# A nanobody against a Kriegella receiver domain

The target was a protein from Kriegella containing a response regulator receiver domain, a fold common in bacterial signaling. The site was a largely helical surface with flanking loops, where a hydrophobic patch lay among acidic residues and lysines.

Target sequence: MKKVETVYIIDDDEIAIFCIKKSLKQIAFCDNLIIFNDGITALDHFVKLAKNNIKSSSIIFLDINMPEMSGWHFLEELKNISGNEAGKDGIYVMSSSLDVADIEKVHNNSLATKFLPKPVTSALLLDIF

Starting nanobody (VHH): EVQLQASGGGFVQPGGSLRLSCAASGSTSGLKSIGWFRQAPGKEREFVSAIVFTGKDMSYYADSVKGRFTISRDNSKNTVYLQMNSLRAEDTATYYCAPGGRSSSRTGPRYWGQGTQVTVSS

Modelled complex:
Amino acid sequence: MKKVETVYIIDDDEIAIFCIKKSLKQIAFCDNLIIFNDGITALDHFVKLAKNNIKSSSIIFLDINMPEMSGWHFLEELKNISGNEAGKDGIYVMSSSLDVADIEKVHNNSLATKFLPKPVTSALLLDIF
Amino acid sequence: EVQLQASGGGFVQPGGSLRLSCAASGSTSGLKSIGWFRQAPGKEREFVSAIVFTGKDMSYYADSVKGRFTISRDNSKNTVYLQMNSLRAEDTATYYCAPGGRSSSRTGPRYWGQGTQVTVSS
Repeated sequence: MKKVETVYIIDDDEIAIFCIKKSLKQIAFCDNLIIFNDGITALDHFVKLAKNNIKSSSIIFLDINMPEMSGWHFLEELKNISGNEAGKDGIYVMSSSLDVADIEKVHNNSLATKFLPKPVTSALLLDIF
Repeated sequence: EVQLQASGGGFVQPGGSLRLSCAASGSTSGLKSIGWFRQAPGKEREFVSAIVFTGKDMSYYADSVKGRFTISRDNSKNTVYLQMNSLRAEDTATYYCAPGGRSSSRTGPRYWGQGTQVTVSS
């Protein structure tokens, strides 16, 4: 099975988090799984990694609709982190809705790799990776 | 705003069955999922099962309950059920239902409601 060193899940929804955790586990997707329930704490983490010059491969699964800091706002802040390596192996933007405007925003975003409809299943992951 | 109310708990012997109900009221039009969680005294709240409304409802189960519990939704879509079979002592807990978007950092009774007690004992 294809394996990624670190996967980050950034989502405030406990049901969504369980769904993607189970899917990743079923296919042995990664060595490390780190979960943030909001964009602010996730961003603080990545700022610290960049300040300490910590380089590692990672994939980010990022929810659009979070309180305080939306996934869109998170992407803008992440873009501004000098020396950032977070999500170099892909940033996958998740949503419960198939809003065409959101799909196009992901397509046009310089950091985002792909739009994923929730729920994120093992089948979806195997199809993409 | 949606309001979810869990009910149907009780006392049951090991190997027995119970059916929990999660009744939805208020504004339900934006409701995308309903999950069951449980908390035993002195333990953290843990995920049990969820149903995600994707046109064809999708069901999810924690490993500890898979094969024993079944989540379903009635035709009116106002109530979600958790059928609990082959109950064990370790299933003893207060069971809560919640809509999607409930963060683990949100823990008060107002946020999760009172729940319904399931006690499995001989």

Residues are numbered sequentially along each chain, without an antibody numbering scheme. All structures and outcomes here were computed, so every statement about binding is a prediction rather than a measurement.

In the starting model, the binder's framework lay against the target's Glu14, Phe18 and Cys19, and CDR2 reached Pro119 and Thr121. CDR1 and CDR2 met at the target's Ile15, while CDR3 hydrogen bonded to Asp13 and Glu14. Each round made one mutation in the best design so far and was compared with that design.

## CDR3 and CDR1 along Asp13, Glu14 and Ile15

Round 1 put proline in place of the binder's Gly101, a CDR3 residue with a backbone hydrogen bond to the target's Asp13. The calculation strongly disfavored it, and no reliable pose emerged. Glycine can adopt backbone angles that other residues resist, and the loop may have needed that freedom here.

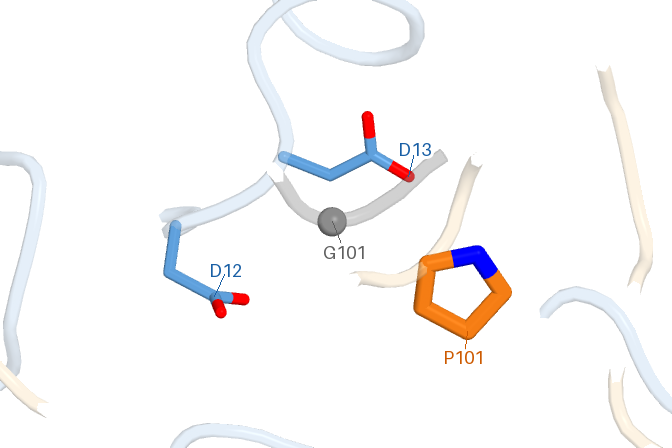
Proline in place of Gly101 near the target's Asp12 and Asp13, with the old side chain gray, the new one orange and target residues blue. Each close-up shows one of several predicted models, with close polar atoms joined by dashes; a bond that most other predictions lack is treated as absent in the text.

Round 2 tried alanine in place of Ser33, which rested against the target's Ile15 from CDR1. The result was a predicted loss. Alanine still touched Ile15, so the contacts did not explain the drop, though the missing hydroxyl may have helped shape the loop.

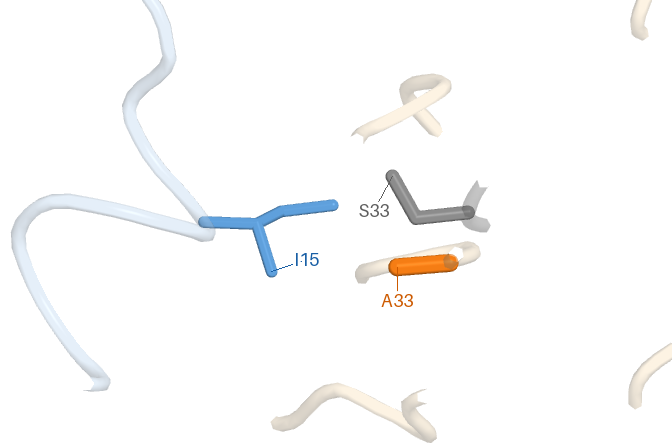
Alanine in place of Ser33, with the target's Ile15.

In round 3, asparagine went in place of Ser104, a CDR3 residue that lay against the target's Glu14 and hydrogen bonded to it through both backbone and side chain. Predicted binding was essentially unchanged, and the starting design stayed. Asparagine made no lasting target contact, suggesting that the serine's bonds contributed little overall.

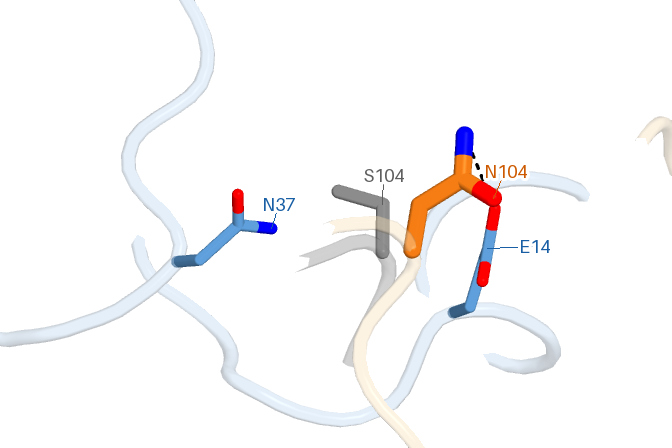
Asparagine in place of Ser104, with the target's Glu14 and Asn37.

Round 4 placed lysine in place of Gly101, the backbone partner of the target's Asp13. The modelled interaction got much weaker, with no dependable placement. A positive charge might seem suited to this acidic loop, but it apparently could not make up for losing glycine's compactness or flexibility.

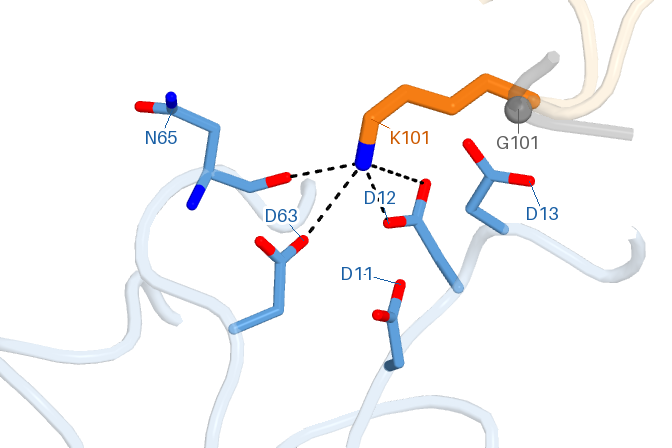
Lysine in place of Gly101, with the target's Asp11, Asp12, Asp13, Asp63 and Asn65.

Round 5 introduced glutamate in place of Arg106, which sat in CDR3 without a persistent target contact. This was predicted to diminish binding sharply, and the pose became uncertain. No lost contact accounted for it, but the charge reversal may have set up repulsion with the target's acidic patch.

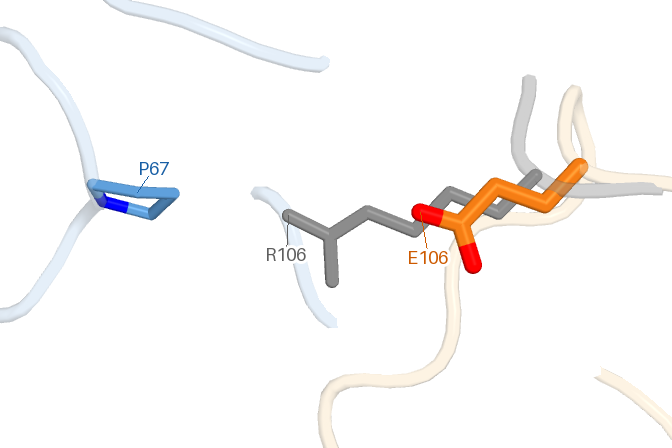
Glutamate in place of Arg106, overlaid on the earlier pose, with the target's Pro67.

Round 6 tested leucine in place of Gly100, a CDR3 residue that grazed the target's Asp13 and Ile15. The variant underperformed by a wide margin in silico and could not be placed with confidence. The loop probably ran too close to the target to fit a branched side chain.

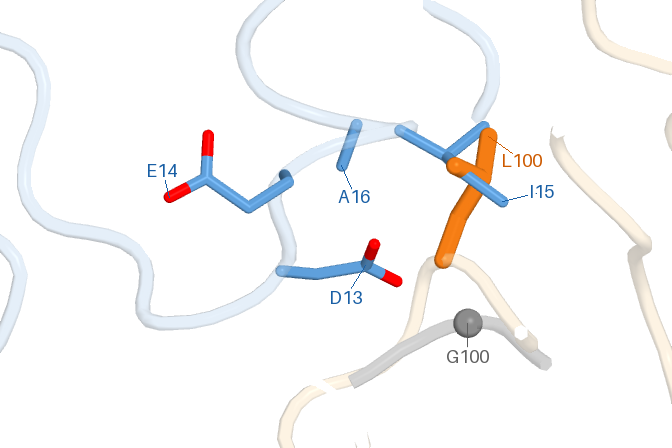
Leucine in place of Gly100, overlaid on the earlier pose, with the target's Asp13 through Ala16.

Round 7 used threonine in place of Gly101, again at the backbone bond to the target's Asp13. A large predicted loss followed, without a trustworthy pose. Rigid, charged and small polar replacements had now fared alike, pointing to a need for glycine itself.

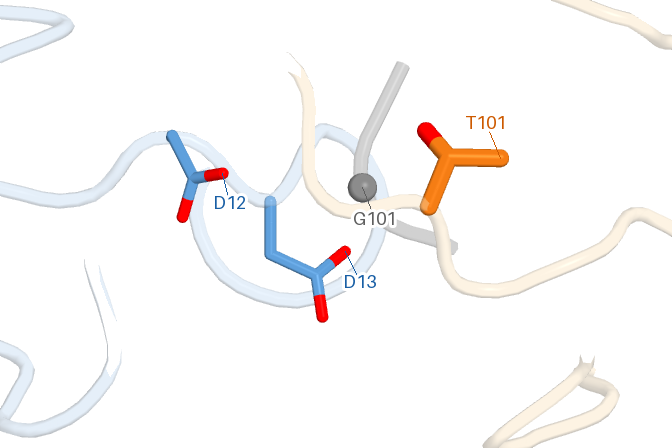
Threonine in place of Gly101, with the target's Asp12 and Asp13.

In round 8, serine stood in place of Gly108, farther along CDR3 and without steady contact with the target. The calculation disfavored it. Serine made no regular contact either, so any effect was presumably indirect, perhaps through the loop's shape.

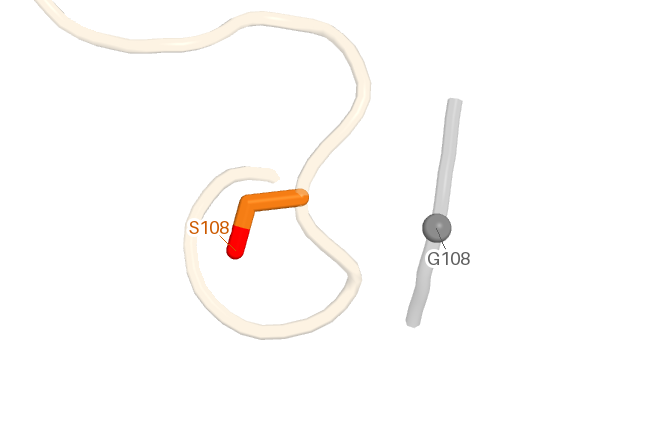
Serine in place of Gly108, with the old binder overlaid on the new pose and no target residue near enough to draw.

## CDR1 and CDR2 around Ile15

Round 9 put alanine in place of the binder's Gly35, a CDR1 residue that brushed the target's Ile15. Predicted binding fell steeply, and the model found no convincing pose. Even one methyl group may have crowded the space that Ile15 occupied.

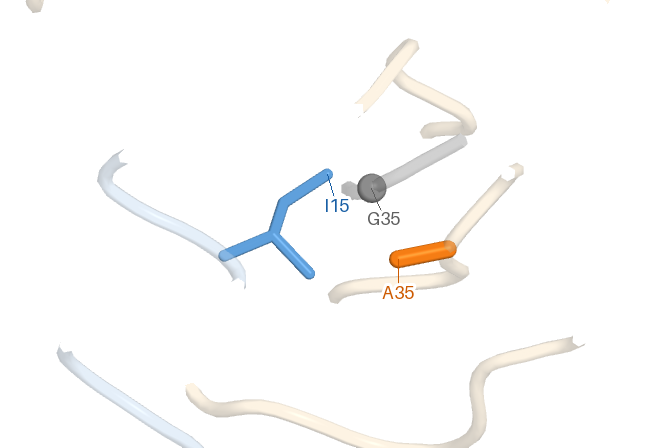
Alanine in place of Gly35, with the target's Ile15.

Round 10 moved next door, with tryptophan in place of Ile34, which also touched the target's Ile15 only lightly. It was heavily disfavored by the calculation, leaving the docking uncertain. This position usually points into a nanobody's core, where a large ring could distort the strand beneath the binding surface.

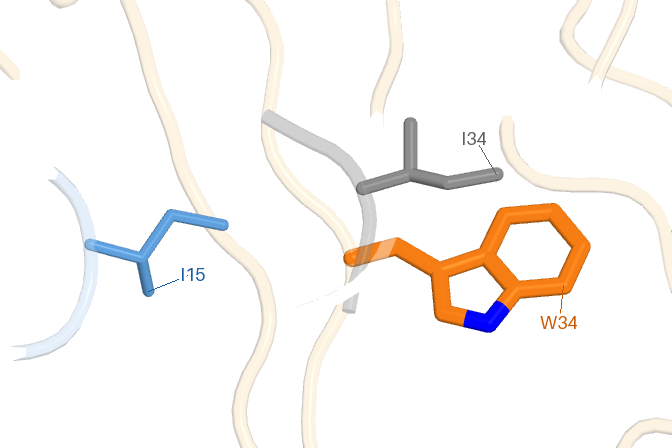
Tryptophan in place of Ile34, with the target's Ile15.

Round 11 tried threonine in place of Ile34, at the same glancing contact with the target's Ile15. The modelled interaction got weaker, though less severely than with tryptophan, and the pose was again unreliable. With both a bulkier and a smaller, more polar residue losing ground, isoleucine's size and hydrophobicity seemed to support the local structure.

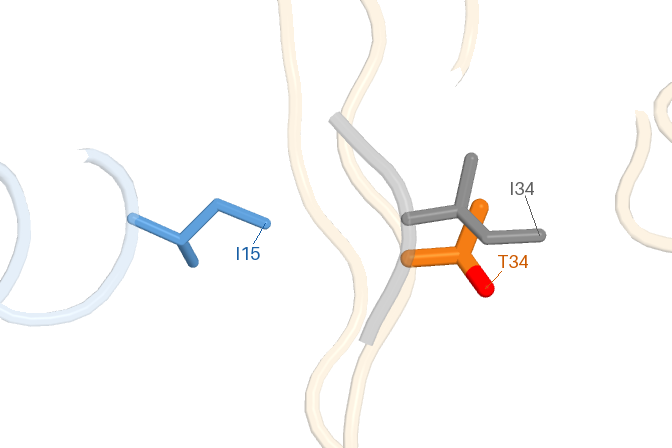
Threonine in place of Ile34, with the target's Ile15.

Round 12 brought threonine in place of Ser33, directly against the target's Ile15. The predicted loss was large, and no secure pose was found. Threonine kept the hydroxyl but added a methyl branch, which suggested a very tight fit.

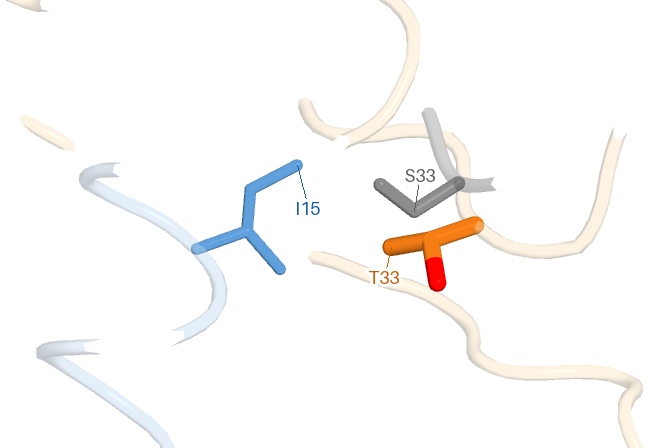
Threonine in place of Ser33, with the target's Ile15.

In round 13, valine went in place of Ala50, the CDR2 residue pressed against the target's Ile15. It underperformed badly in silico and lacked a credible placement. Extra hydrophobic surface helps only where there is room, and alanine had probably filled this spot already.

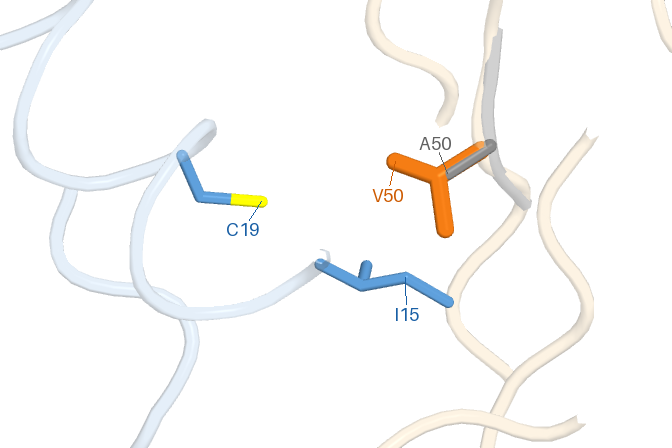
Valine in place of Ala50, overlaid on the earlier pose, with the target's Ile15 and Cys19.

## The CDR loops from Asp12 to Ile15

Round 14 put aspartate in place of the binder's Arg102, a CDR3 residue in faint contact with the target's Asp12 and Glu14. The calculation favored it, and it was carried forward as the best design so far. Aspartate lightly touched the target's Asn65, Ser96 and Ser97 instead. Such slight contacts did not explain the gain, but the shorter side chain may have let the loop settle differently.

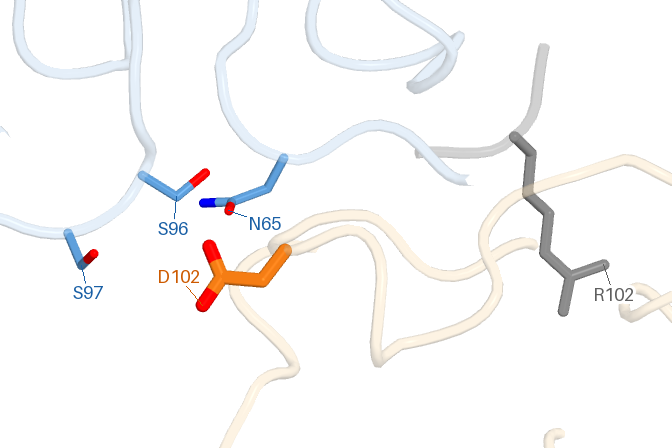
Aspartate in place of Arg102, with the old binder overlaid on the new pose and the target's Asn65, Ser96 and Ser97.

Round 15, on the Asp102 design, tested leucine in place of Gly35, which skimmed the target's Ile15. It was predicted to diminish binding greatly, and no clear pose formed. As with alanine, the likely trouble was that any side chain here took space from the target.

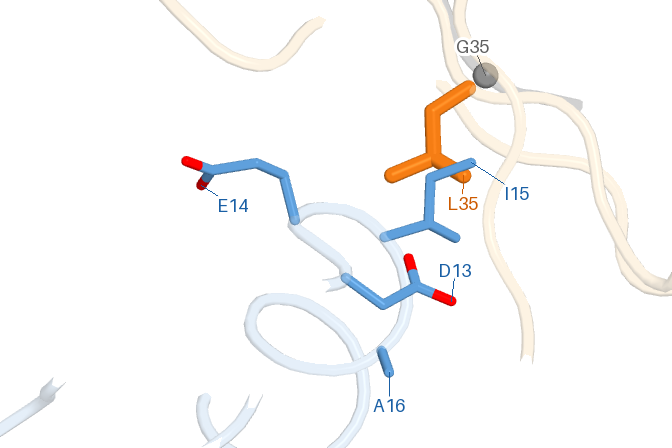
Leucine in place of Gly35, overlaid on the earlier pose, with the target's Asp13 through Ala16.

Round 16 introduced phenylalanine in place of Ser33, alongside the target's Ile15. The modelled interaction became far weaker, with the placement left in doubt. Alanine had cost less than threonine or phenylalanine, consistent with a position that needed to stay small and preferred a hydroxyl.

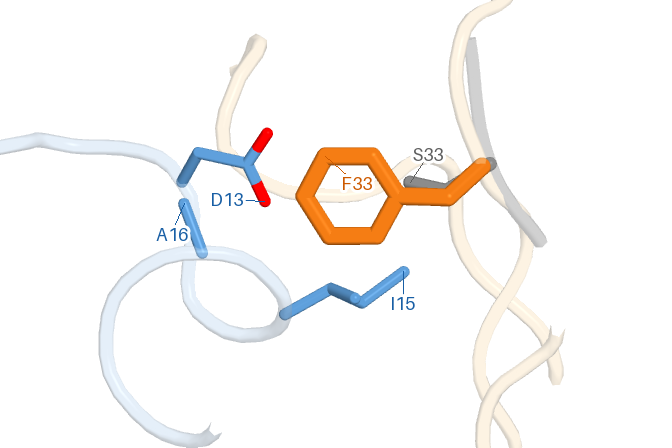
Phenylalanine in place of Ser33, overlaid on the earlier pose, with the target's Asp13, Ile15 and Ala16.

Round 17 placed tyrosine in place of Ala98, at the base of CDR3, where the alanine just reached the target's Ile15. This was a predicted gain, and the variant became the best design so far. Tyrosine lay against the target's Glu14 and Ile15 and hydrogen bonded to the backbone of Asp12 and Glu14. Its ring probably filled open space while its hydroxyl reached polar groups beyond alanine's range.

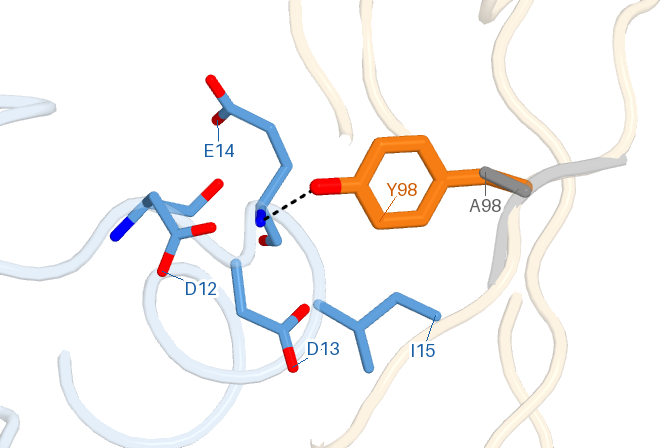
Tyrosine in place of Ala98, with the target's Asp12 through Ile15.

## The whole interface

The best design overall combined Asp102 and Tyr98. It far outperformed the starting nanobody in silico, and its interface was predicted with confidence.

Final sequence: EVQLQASGGGFVQPGGSLRLSCAASGSTSGLKSIGWFRQAPGKEREFVSAIVFTGKDMSYYADSVKGRFTISRDNSKNTVYLQMNSLRAEDTATYYCYPGGDSSSRTGPRYWGQGTQVTVSS

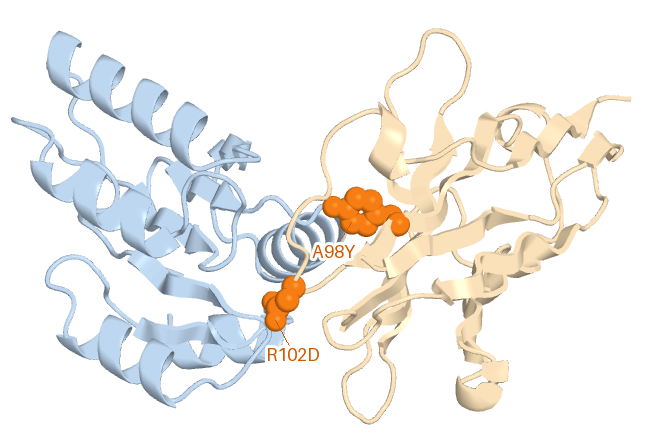
The final complex, with the target pale blue, the binder pale orange and the side chains that differ from the start as orange spheres.

In this model, the binder's Arg106 formed a salt bridge with the target's Asp12, and the binder's Asp63 formed one with the target's Lys25. The binder's Lys32 also met the target's Ser96, while the binder's Lys66 remained near the like-charged Lys22 of the target.

For this target, the predictions favored a close fit around Ile15, with serine at binder position 33, glycine at 35 and alanine at 50, supported by isoleucine at 34. Tyrosine at 98 was the one enlargement they rewarded, combining packing with backbone hydrogen bonds. In CDR3 they preferred glycine at 100, 101 and 108, aspartate over arginine at 102, and arginine over glutamate at 106, while 104 tolerated asparagine.

The binder's aromatic Phe37, Phe47 and Tyr60 covered the target's Glu14, Ile15, Phe18 and Cys19, and its Val52 and Thr54 met Pro119, although none of these was varied. The changes to avoid, by these predictions, were added bulk at 33, 35 or 50, disturbance of Ile34, replacement of the CDR3 glycines, and a negative charge at 106.